# Reading an Interface One Mutation at a Time: A Nanobody on an LpdD-like Domain

The surface at issue is mostly helical. Two helical stretches of the target supply most of it, and nearby loops and a strand form its rim. It is a mixed surface, with acidic, basic and amide side chains set among a few nonpolar ones. A binder here has to satisfy charge and polarity as well as fill space.

The target is the LpdD-like chaperone-like domain-containing protein from Ammoniphilus oxalaticus, and the binder is a nanobody, a single antibody domain. Structures and binding changes alike come from a structure prediction model's rating of the interface; nothing here is measured in the lab.

Target sequence: MVFDVQKLGDDYVFVITGGKAHIGASATAYYYEDQLQVEGVALPRHKEWELARELALQAAEQLGVTVTVVMGIHVDQASREMIDSIIVFVRQEMNRQLVKVGNASS

Starting nanobody: DVQLVESGGGLVQPGGSLRLSCAASESTFKLHNMAWYRQGPGEQRELVAVITIDDSTSYADSVKGRFTISRDNAKNMVYLLMSNLRPEDTAVYYCNRGRRGPWGQGTQVTVSS

In silico complex, binder last:
């Protein structure tokens, strides 16, 4: 699993890949008129959209800035249990990264 | 307006413990991740701990193993149990769901050496 964080001015890009790395989905969360919004794409035959959307919203609210999450995780013949474990890992790692980058960017 | 009330701060000796409480409105709390922040004298506000809506937690390195965040969804409460307190933990502590505020008054924790 690769969990890369890039700062773009005050904003952030998170690139989350695993297994056969690729781009499966992207989501950008941002504030417009003090309301949190999210936009993005899920590429055909890729199911990462819901997780990418969740993580972008979480990060943007936590950090108070615009956040893009690019996600591409593919493991051939992954069991439901493996998929669930990957989701738990990605959520926990996002939590850890948000604490780290939120304090570094103060 | 976001309505948050922090409480439970005080003066404590090094090595001591405190439990902070945060009462939030249902609209602030429900279906949101919650966090504790702190701001020491002359310092920027620091994220201390996060608890997600599904009760997963994460901590700043400076407090791992000493602080525990928890939530009570029925009461719209967030807690921070602080153990083995050190003088560098002296700060005003705030709860919030995100950095954009508005911020409450916070609760002062002072660890005297």
């Amino acid at each position: 699993m690769v969990f890369d964080v890039q700062k773009l001015g005050d904003d952030y890009v998170f690139v989350i890949t695993g297994g056969k790395a690729h781009i499966g989905a992207s989501a950008t969360a941002y504030y417009y008129e003090d309301q949190l919004q999210v936009e993005g794409v899920a590429l055909p035959r890729h199911k990462e959209w819901e997780l990418a959307r969740e993580l972008a919203l979480q990060a943007a609210e936590q950090l108070g800035v615009t956040v893009t999450v690019v996600m591409g995780i593919h493991v051939d013949q992954a069991s439901r249990e493996m998929i669930d474990s990957i989701i738990v890992f990605v959520r926990q790692e996002m939590n850890r990264q948000l604490v780290k980058v939120g304090n570094a960017s103060s | 307006d976001v309505q948050l009330v922090e409480s439970g701060g005080g003066l404590v000796q090094p090595g001591g413990s405190l439990r902070l409480s945060c009462a939030a409105s249902e609209s602030t709390f429900k279906l949101h991740n919650m966090a504790w922040y702190r701001q020491g004298p002359g310092e920027q506000r620091e994220l201390v701990a996060v608890i997600t809506i599904d009760d997963s937690t994460s901590y700043a390195d400076s407090v791992k193993g000493r602080f525990t965040i928890s939530r009570d969804n029925a009461k719209n409460m967030v807690y921070l149990l602080m153990s083995n307190l050190r003088p560098e933990d002296t700060a005003v502590y705030y709860c919030n769901r995100g950095r954009r505020g508005p911020w409450g008054q916070g609760t002062q924790v002072t660890v005297s050496s």

Residues are numbered sequentially along each chain, so nanobody numbers may differ from standard antibody schemes.

In the starting model, the third binding loop (CDR3) does much of the work. The binder's Arg97 forms a salt bridge with the target's Glu61, Arg99 packs against target Gln62 and Leu63, and Arg100 reaches target Tyr31 and Gly64. From CDR2, Ser58 contacts target Asn95. Framework residues Gln44 and Leu47 add contacts near the far end of the target's second helical stretch. Each step below changes the best design so far, and a mutation is kept only if predicted binding improves.

## 1. Glycine 98 to histidine

What happens when glycine 98, in the middle of the binder's CDR3, becomes histidine? The glycine makes only slight contact with target Glu61 and Gln62, between two arginines that do much more.

Predicted binding is reduced, and the starting design stays the best so far. The model finds no reliable placement for His98, so there are no new contacts to read. One plausible reason is size: a ring may not fit where glycine has no side chain at all.

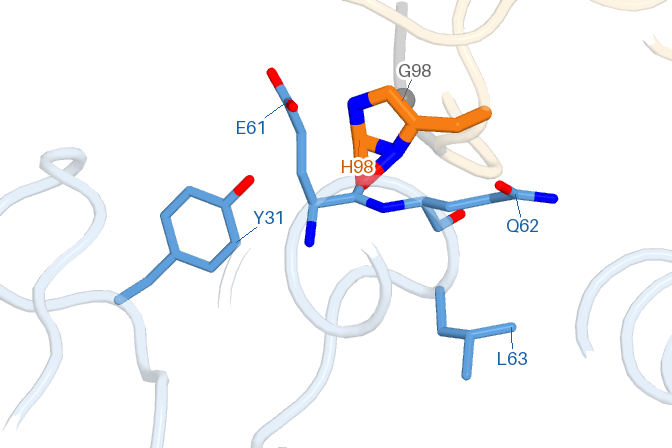
Glycine 98 to histidine, with the old residue in gray, the new side chain in orange and the target's Tyr31, Glu61, Gln62 and Leu63 in blue. These views use one predicted model apiece and draw its polar contacts as dashes; the text follows the consensus of the predictions, so the two can differ.

## 2. Arginine 100 to glutamine

Can a neutral side chain replace arginine 100 in CDR3? The arginine packs against target Tyr31 and Gly64, and its side chain hydrogen-bonds to the backbone of Gly64.

The swap leaves predicted binding reduced, so Arg100 stays. Gln100 has no dependable position in the model. Glutamine is still polar but lacks arginine's positive charge, and that loss may matter with the target's acidic Asp34 close by.

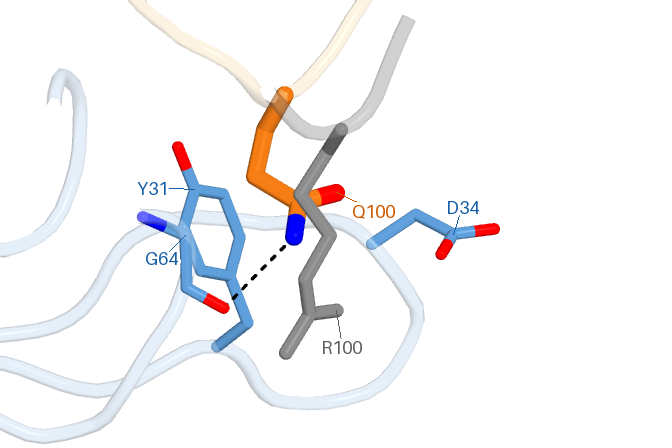
Arginine 100 to glutamine, shown with target residues Tyr31, Asp34 and Gly64.

## 3. Threonine 57 to asparagine, tyrosine 59 to tryptophan, glycine 98 to leucine

How does the interface respond to three mutations at once? In CDR2, Thr57 has no lasting contact with the target and Tyr59 only grazes target Val99. In CDR3, Gly98 lightly touches target Glu61 and Gln62.

The trio comes out with reduced predicted binding and is dropped. None of the three new side chains is placed with confidence. Leucine 98 again puts bulk where glycine sat, which may contribute, but this step cannot separate the three effects.

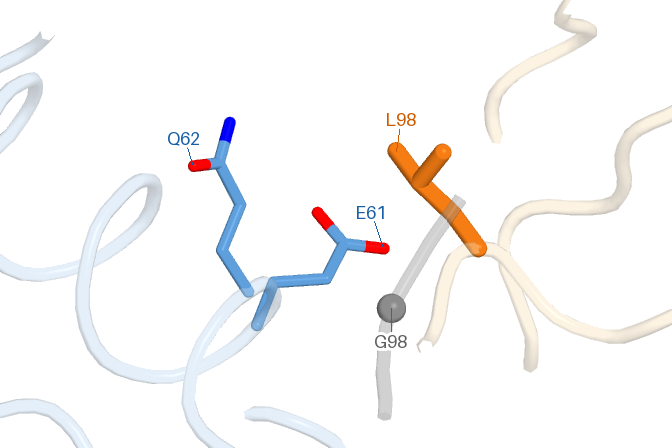
Glycine 98 to leucine, one of three mutations made together, shown with target residues Glu61 and Gln62.

## 4. Aspartate 54 to tyrosine

What does a large aromatic residue do at position 54 of CDR2? The aspartate there makes no steady contact with the target.

Here predicted binding is improved, and Tyr54 is carried forward in the best design so far. The new side chain packs against the target's Glu54 and Arg91 and hydrogen-bonds to both. Tyrosine offers both an aromatic surface and a polar hydroxyl, which probably suits this charged pair. CDR3 shifts too: Arg99 gains a backbone-to-backbone hydrogen bond with target Gln62 and another hydrogen bond to Asn103, while Arg100 trades its bond to the Gly64 backbone for a salt bridge with target Asp34.

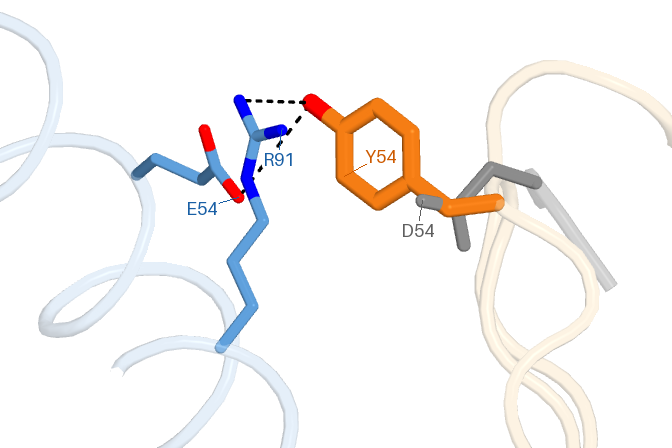
Aspartate 54 to tyrosine, shown with target residues Glu54 and Arg91.

## 5. Threonine 57 to lysine

Does a long, positively charged side chain help at position 57 of CDR2? In the best design so far, Thr57 contacts the target through its own backbone, which hydrogen-bonds to Gln92.

Predicted binding is essentially unchanged, so threonine stays for now. Lys57 no longer shows the bond to Gln92 and only brushes target Asn95. The added charge seems to find no strong partner here.

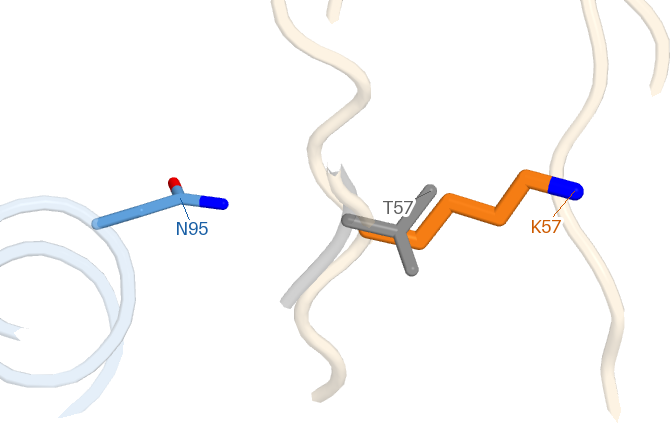
Threonine 57 to lysine, shown with target residue Asn95.

## 6. Tyrosine 54 to phenylalanine, tyrosine 59 to tryptophan, arginine 99 to threonine

Can these three residues change together? Tyr54 packs against and hydrogen-bonds to target Glu54 and Arg91. Tyr59 only skims target Val99. Arg99, in CDR3, shares a backbone-to-backbone bond with target Gln62, packs on Leu63, and hydrogen-bonds to the backbone of Gly102 and to Asn103.

Together they leave predicted binding greatly reduced, and the best design so far is kept. The model cannot place any of the three replacements reliably. Phenylalanine lacks tyrosine's hydroxyl and threonine lacks arginine's reach and charge; either loss could be costly, but the combination does not say which dominates.

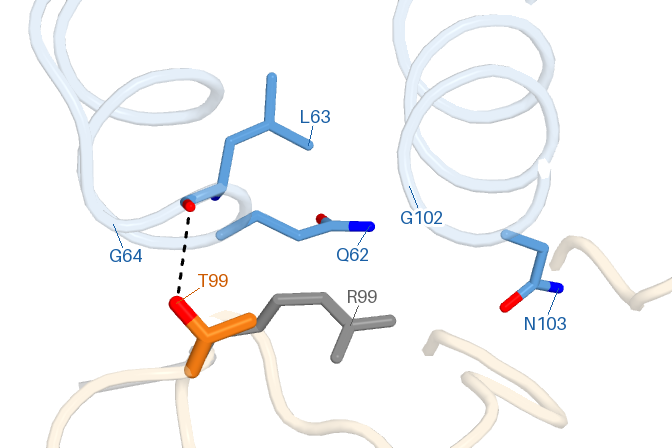
Arginine 99 to threonine, one of three mutations made together, shown with target residues Gln62, Leu63, Gly64, Gly102 and Asn103.

## 7. Serine 56 to glutamine

Would a longer polar side chain do more at position 56 of CDR2? Serine 56 makes one hydrogen bond, to target Gln92.

With glutamine, predicted binding is improved, and Gln56 joins the best design so far. Its side chain hydrogen-bonds to the backbone of target Val88 and Gln92 and packs against Arg91 and Gln92. The likely gain is reach: glutamine stays polar like serine but extends further over the helix.

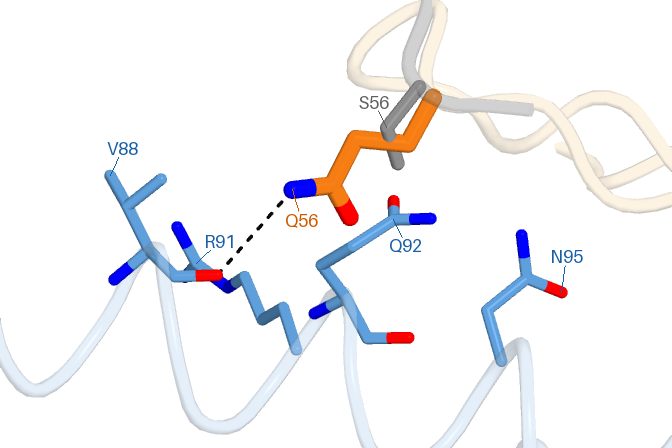
Serine 56 to glutamine, shown with target residues Val88, Arg91, Gln92 and Asn95.

## 8. Valine 50 to lysine

What if a charged residue replaces valine 50, at the start of CDR2? The valine packs against target Gln62.

Lysine brings a large loss, with predicted binding greatly reduced, and the valine is retained. No trustworthy pose emerges for Lys50. A positive charge probably does not suit a place held by a small nonpolar side chain.

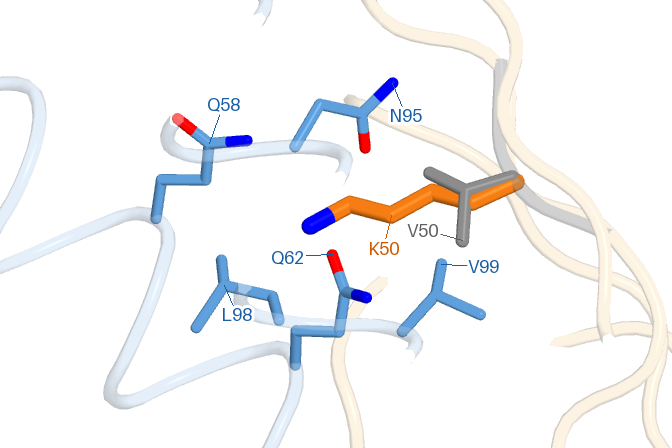
Valine 50 to lysine, laid onto the earlier design's pose, with target residues Gln58, Gln62, Asn95, Leu98 and Val99.

## 9. Valine 50 to glutamine

Is a polar but uncharged side chain more acceptable at the same place? The residue being replaced is again Val50, which packs on target Gln62.

Predicted binding is still reduced, though by less than with lysine, and valine remains. Gln50 makes only faint contact with target Gln58, Gln62 and Asn95. Its neighbors partly make up for this, as the binder's Tyr37 hydrogen-bonds to Gln62 and Leu47 packs on it. Polarity itself may be the handicap at this position.

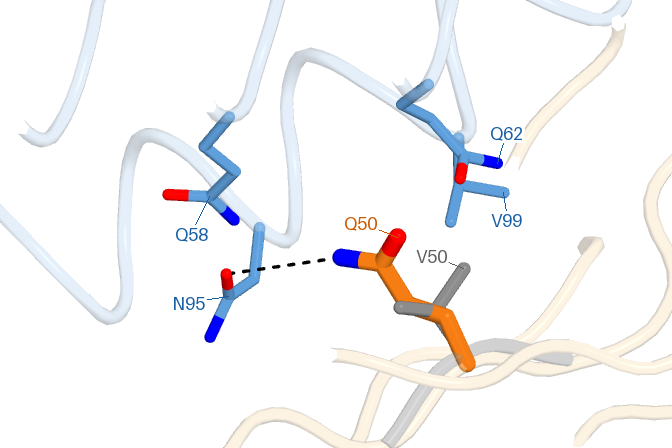
Valine 50 to glutamine, shown with target residues Gln58, Gln62, Asn95 and Val99.

## 10. Arginine 97 to histidine

Can histidine take over from arginine 97 in CDR3? The arginine packs against target Glu61 and forms a salt bridge with it.

It does so only in part: predicted binding is reduced, and Arg97 is kept. His97 still hydrogen-bonds to Glu61, but the salt bridge is gone. Nearby, Arg99 loses its bonds to target Gln62 and Asn103, and Arg100 exchanges its Asp34 salt bridge for a bond to the Gly64 backbone. Histidine is shorter and less reliably charged than arginine, so it is probably a weaker match for an acidic partner.

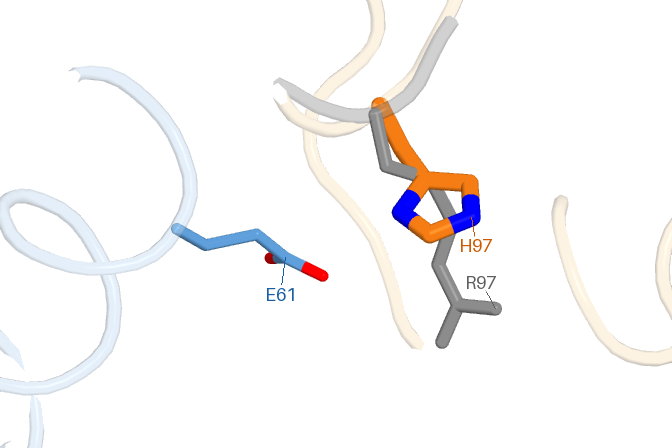
Arginine 97 to histidine, shown with target residue Glu61.

## 11. Tyrosine 54 to alanine

How much depends on the side chain of tyrosine 54? It packs against target Glu54 and Arg91 and hydrogen-bonds to both.

Trimming it to alanine leaves predicted binding greatly reduced, so Tyr54 stays. Ala54 has no steady contact with the target. The binder's Gln56 also loses its bonds to the backbone of Val88 and Gln92 and its packing on Arg91. Alanine has neither ring nor hydroxyl, and the loss of both probably explains much of the drop.

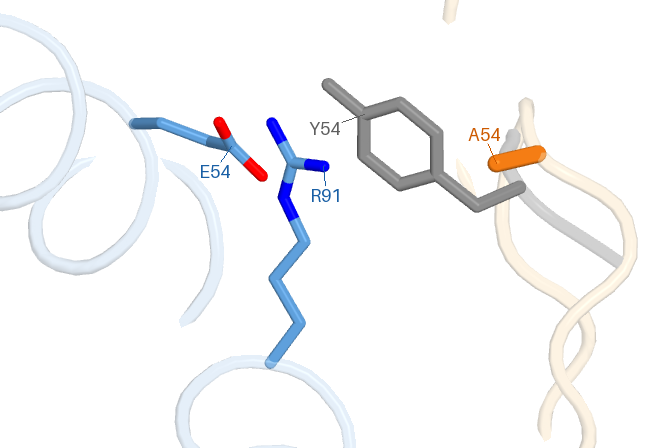
Tyrosine 54 to alanine, shown with target residues Glu54 and Arg91.

## 12. Glutamine 56 to phenylalanine, tyrosine 59 to phenylalanine, arginine 100 to phenylalanine

Can three phenylalanines serve in place of these polar residues? Gln56 bonds to the backbone of target Val88 and Gln92 and packs on Arg91 and Gln92. Tyr59 merely grazes Val99. Arg100 packs on Tyr31 and Gly64 and forms a salt bridge with Asp34.

Predicted binding is greatly reduced, and all three mutations are discarded. None of the new rings has a dependable position. Phenylalanine cannot hydrogen-bond through its side chain or carry charge, which may hurt at 56, at 100 or at both; the step does not divide the blame.

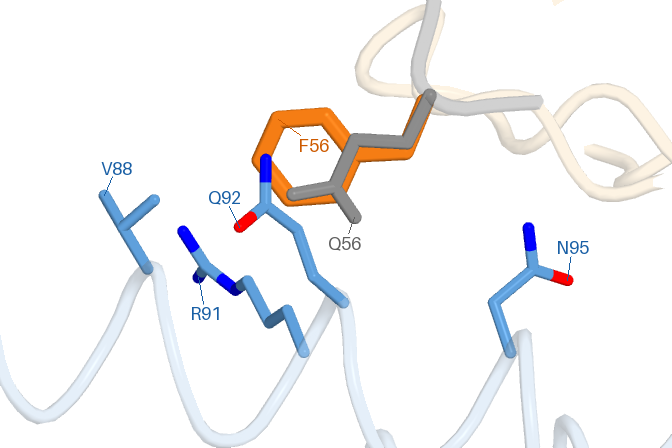
Glutamine 56 to phenylalanine, one of three mutations made together, shown with target residues Val88, Arg91, Gln92 and Asn95.

## 13. Arginine 100 to glutamate

What does reversing the charge at position 100 do? Arginine 100 packs on target Tyr31 and Gly64 and pairs with the acidic Asp34.

The penalty is large: predicted binding is greatly reduced, and arginine stays. Glu100 cannot be placed with confidence. A negative side chain near target Asp34 would be expected to meet repulsion instead of attraction.

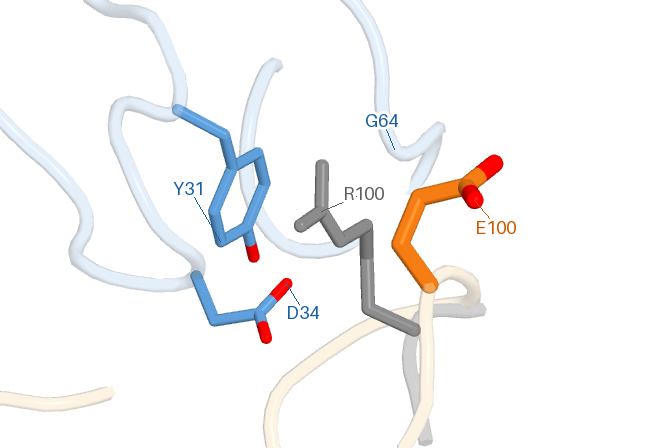
Arginine 100 to glutamate, shown with target residues Tyr31, Asp34 and Gly64.

## 14. Glycine 98 to leucine

What does leucine 98 do alone, without the two CDR2 mutations that came with it before? Gly98 still has only marginal contact with target Glu61 and Gln62.

On its own it leaves predicted binding greatly reduced, and the glycine is kept. Leu98 gets no reliable placement. As with histidine, the added bulk is the simplest suspect.

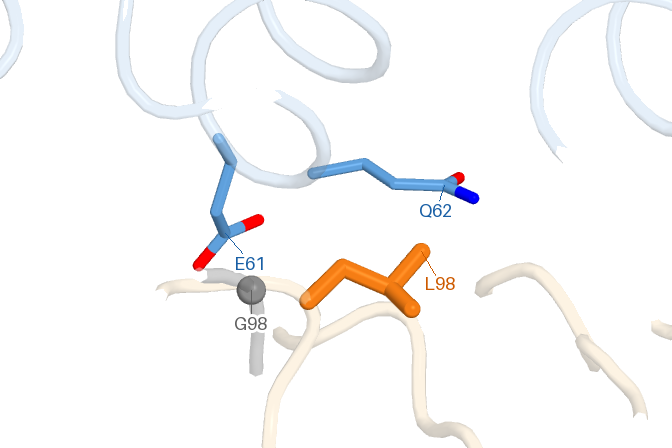
Glycine 98 to leucine, shown with target residues Glu61 and Gln62.

## 15. Valine 50 to methionine, threonine 57 to lysine, serine 58 to alanine

What do three CDR2 mutations do together? Val50 packs on target Gln62, Thr57 hydrogen-bonds to Gln92 through its backbone, and Ser58 packs on Asn95.

Predicted binding is improved, and all three enter the best design so far. Met50 now packs on target Asn95 and Val99, Lys57 keeps the backbone bond to Gln92, and Ala58 still packs on Asn95. Elsewhere in the binder, Tyr37 bonds to Gln62, Gln56 to Asn95, and Arg100 to the Gly64 backbone, while Arg97 loses its packing on Glu61. Methionine's longer nonpolar side chain may help, but the gain belongs to the set. Lysine 57 alone changed little in an earlier background.

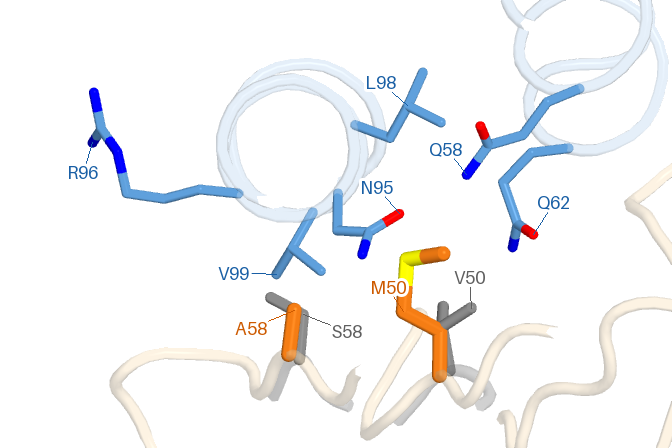
Valine 50 to methionine and serine 58 to alanine, two of three mutations made together, shown with target residues Gln58, Gln62, Asn95, Arg96, Leu98 and Val99.

## 16. Tyrosine 59 to tryptophan

Does a larger aromatic residue at position 59 of CDR2 matter when tested alone? Tyr59 touches target Val99 only lightly.

Predicted binding stays about the same, so the tyrosine is kept. Trp59 has the same light contact. Arg99's backbone bond with target Glu61 and Arg100's bond to the Gly64 backbone disappear from the model, and the contacts do not explain why this costs so little.

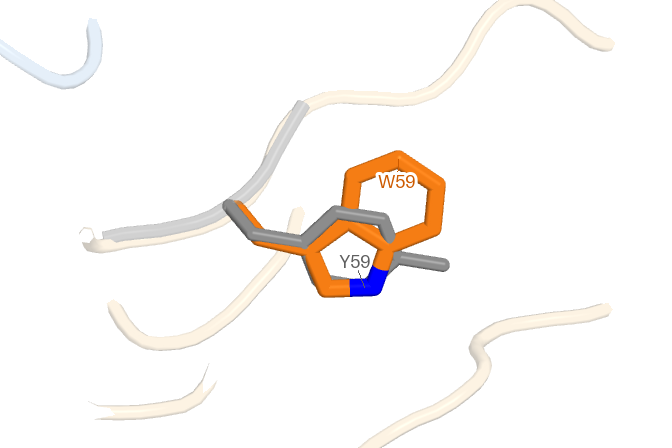
Tyrosine 59 to tryptophan, with no target residue close enough to be drawn.

## 17. Asparagine 33 to aspartate

What does a negative charge do at position 33, in CDR1? Asn33 makes only passing contact with target Gln58.

There is no real change in predicted binding, and asparagine remains. Asp33 touches Gln58 just as lightly. Arg99 gains packing on target Gly102 but loses its backbone bond with Glu61, and Arg100 loses its bond to the Gly64 backbone. Position 33 probably sits too far from strong partners for its charge to count.

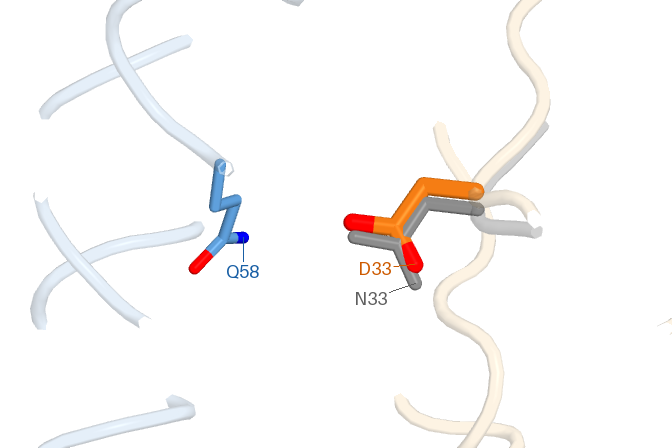
Asparagine 33 to aspartate, shown with target residue Gln58.

## 18. Lysine 57 to tyrosine

Does the side chain at position 57 matter in the best design so far? Lys57 contacts target Gln92 through its backbone.

Tyrosine leaves predicted binding roughly where it was, and lysine is retained. The backbone bond to Gln92 survives, though Arg99 loses its backbone bond with Glu61. Since position 57 works through its backbone, the side chain probably has little influence.

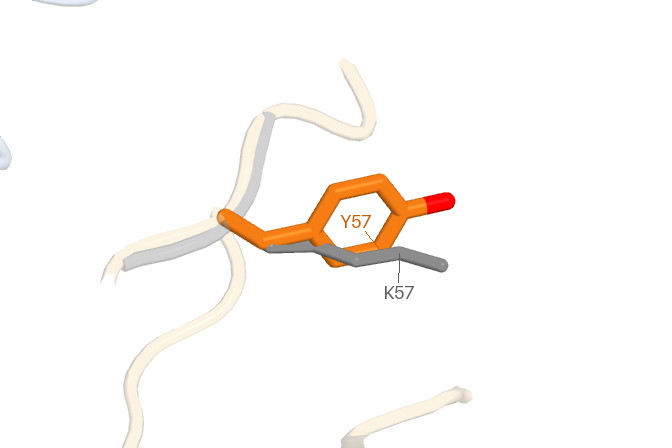
Lysine 57 to tyrosine, with no target residue close enough to be drawn.

## 19. Arginine 100 to valine

Can a small nonpolar side chain hold position 100? Arg100 packs on target Tyr31 and Gly64 and hydrogen-bonds to the Gly64 backbone.

Predicted binding is reduced, and arginine stays. Val100 still packs on Tyr31 but loses Gly64. Lys57 also loses its backbone bond to Gln92, and Arg99 swaps its backbone bond with Gln62 for packing. Valine has neither arginine's length nor its charge, a likely reason for the loss.

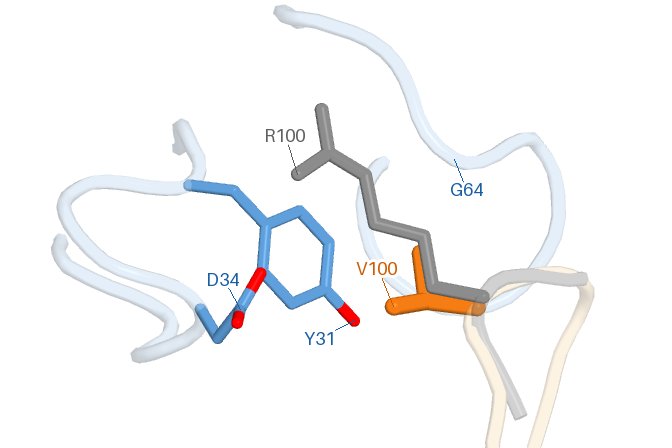
Arginine 100 to valine, shown with target residues Tyr31, Asp34 and Gly64.

## The best design and what this target wants

The overall best is the design from step 15, which carries Met50, Tyr54, Gln56, Lys57 and Ala58. Its predicted binding is far better than that of the start.

Final nanobody: DVQLVESGGGLVQPGGSLRLSCAASESTFKLHNMAWYRQGPGEQRELVAMITIYDQKAYADSVKGRFTISRDNAKNMVYLLMSNLRPEDTAVYYCNRGRRGPWGQGTQVTVSS

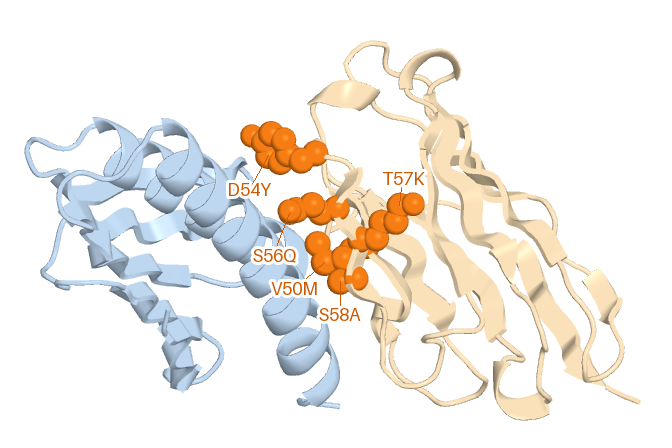
The whole final complex, with the target in pale blue, the binder in pale orange and the side chains that differ from the start as orange spheres.

The predictions favor a binder that meets this helical surface with two groups of residues. In CDR2, position 54 calls for tyrosine, which engages target Glu54 and Arg91; alanine loses heavily, while phenylalanine was tried only in a group. Position 56 favors a long polar side chain such as glutamine, which reaches the backbone of target Val88 and Gln92. Position 50 appears to prefer a nonpolar residue: lysine and glutamine both lose, and methionine appears in a winning set, though its own share is unproven. Alanine 58 shares that uncertainty.

In CDR3, the predictions favor arginine at 97, facing target Glu61, and at 100, near Tyr31, Asp34 and Gly64. No replacement tested alone at 100 holds up, whether neutral, negative or nonpolar. Arginine 99 has many contacts, but its replacement was tested only alongside others, so its importance is likely, not isolated. Glycine 98 is best left small.

Positions 33, 57 and 59 look forgiving, since single mutations there change little in the later designs. What the predictions advise against is bulk at 98, charge or polarity at 50, and the loss of positive charge at 100.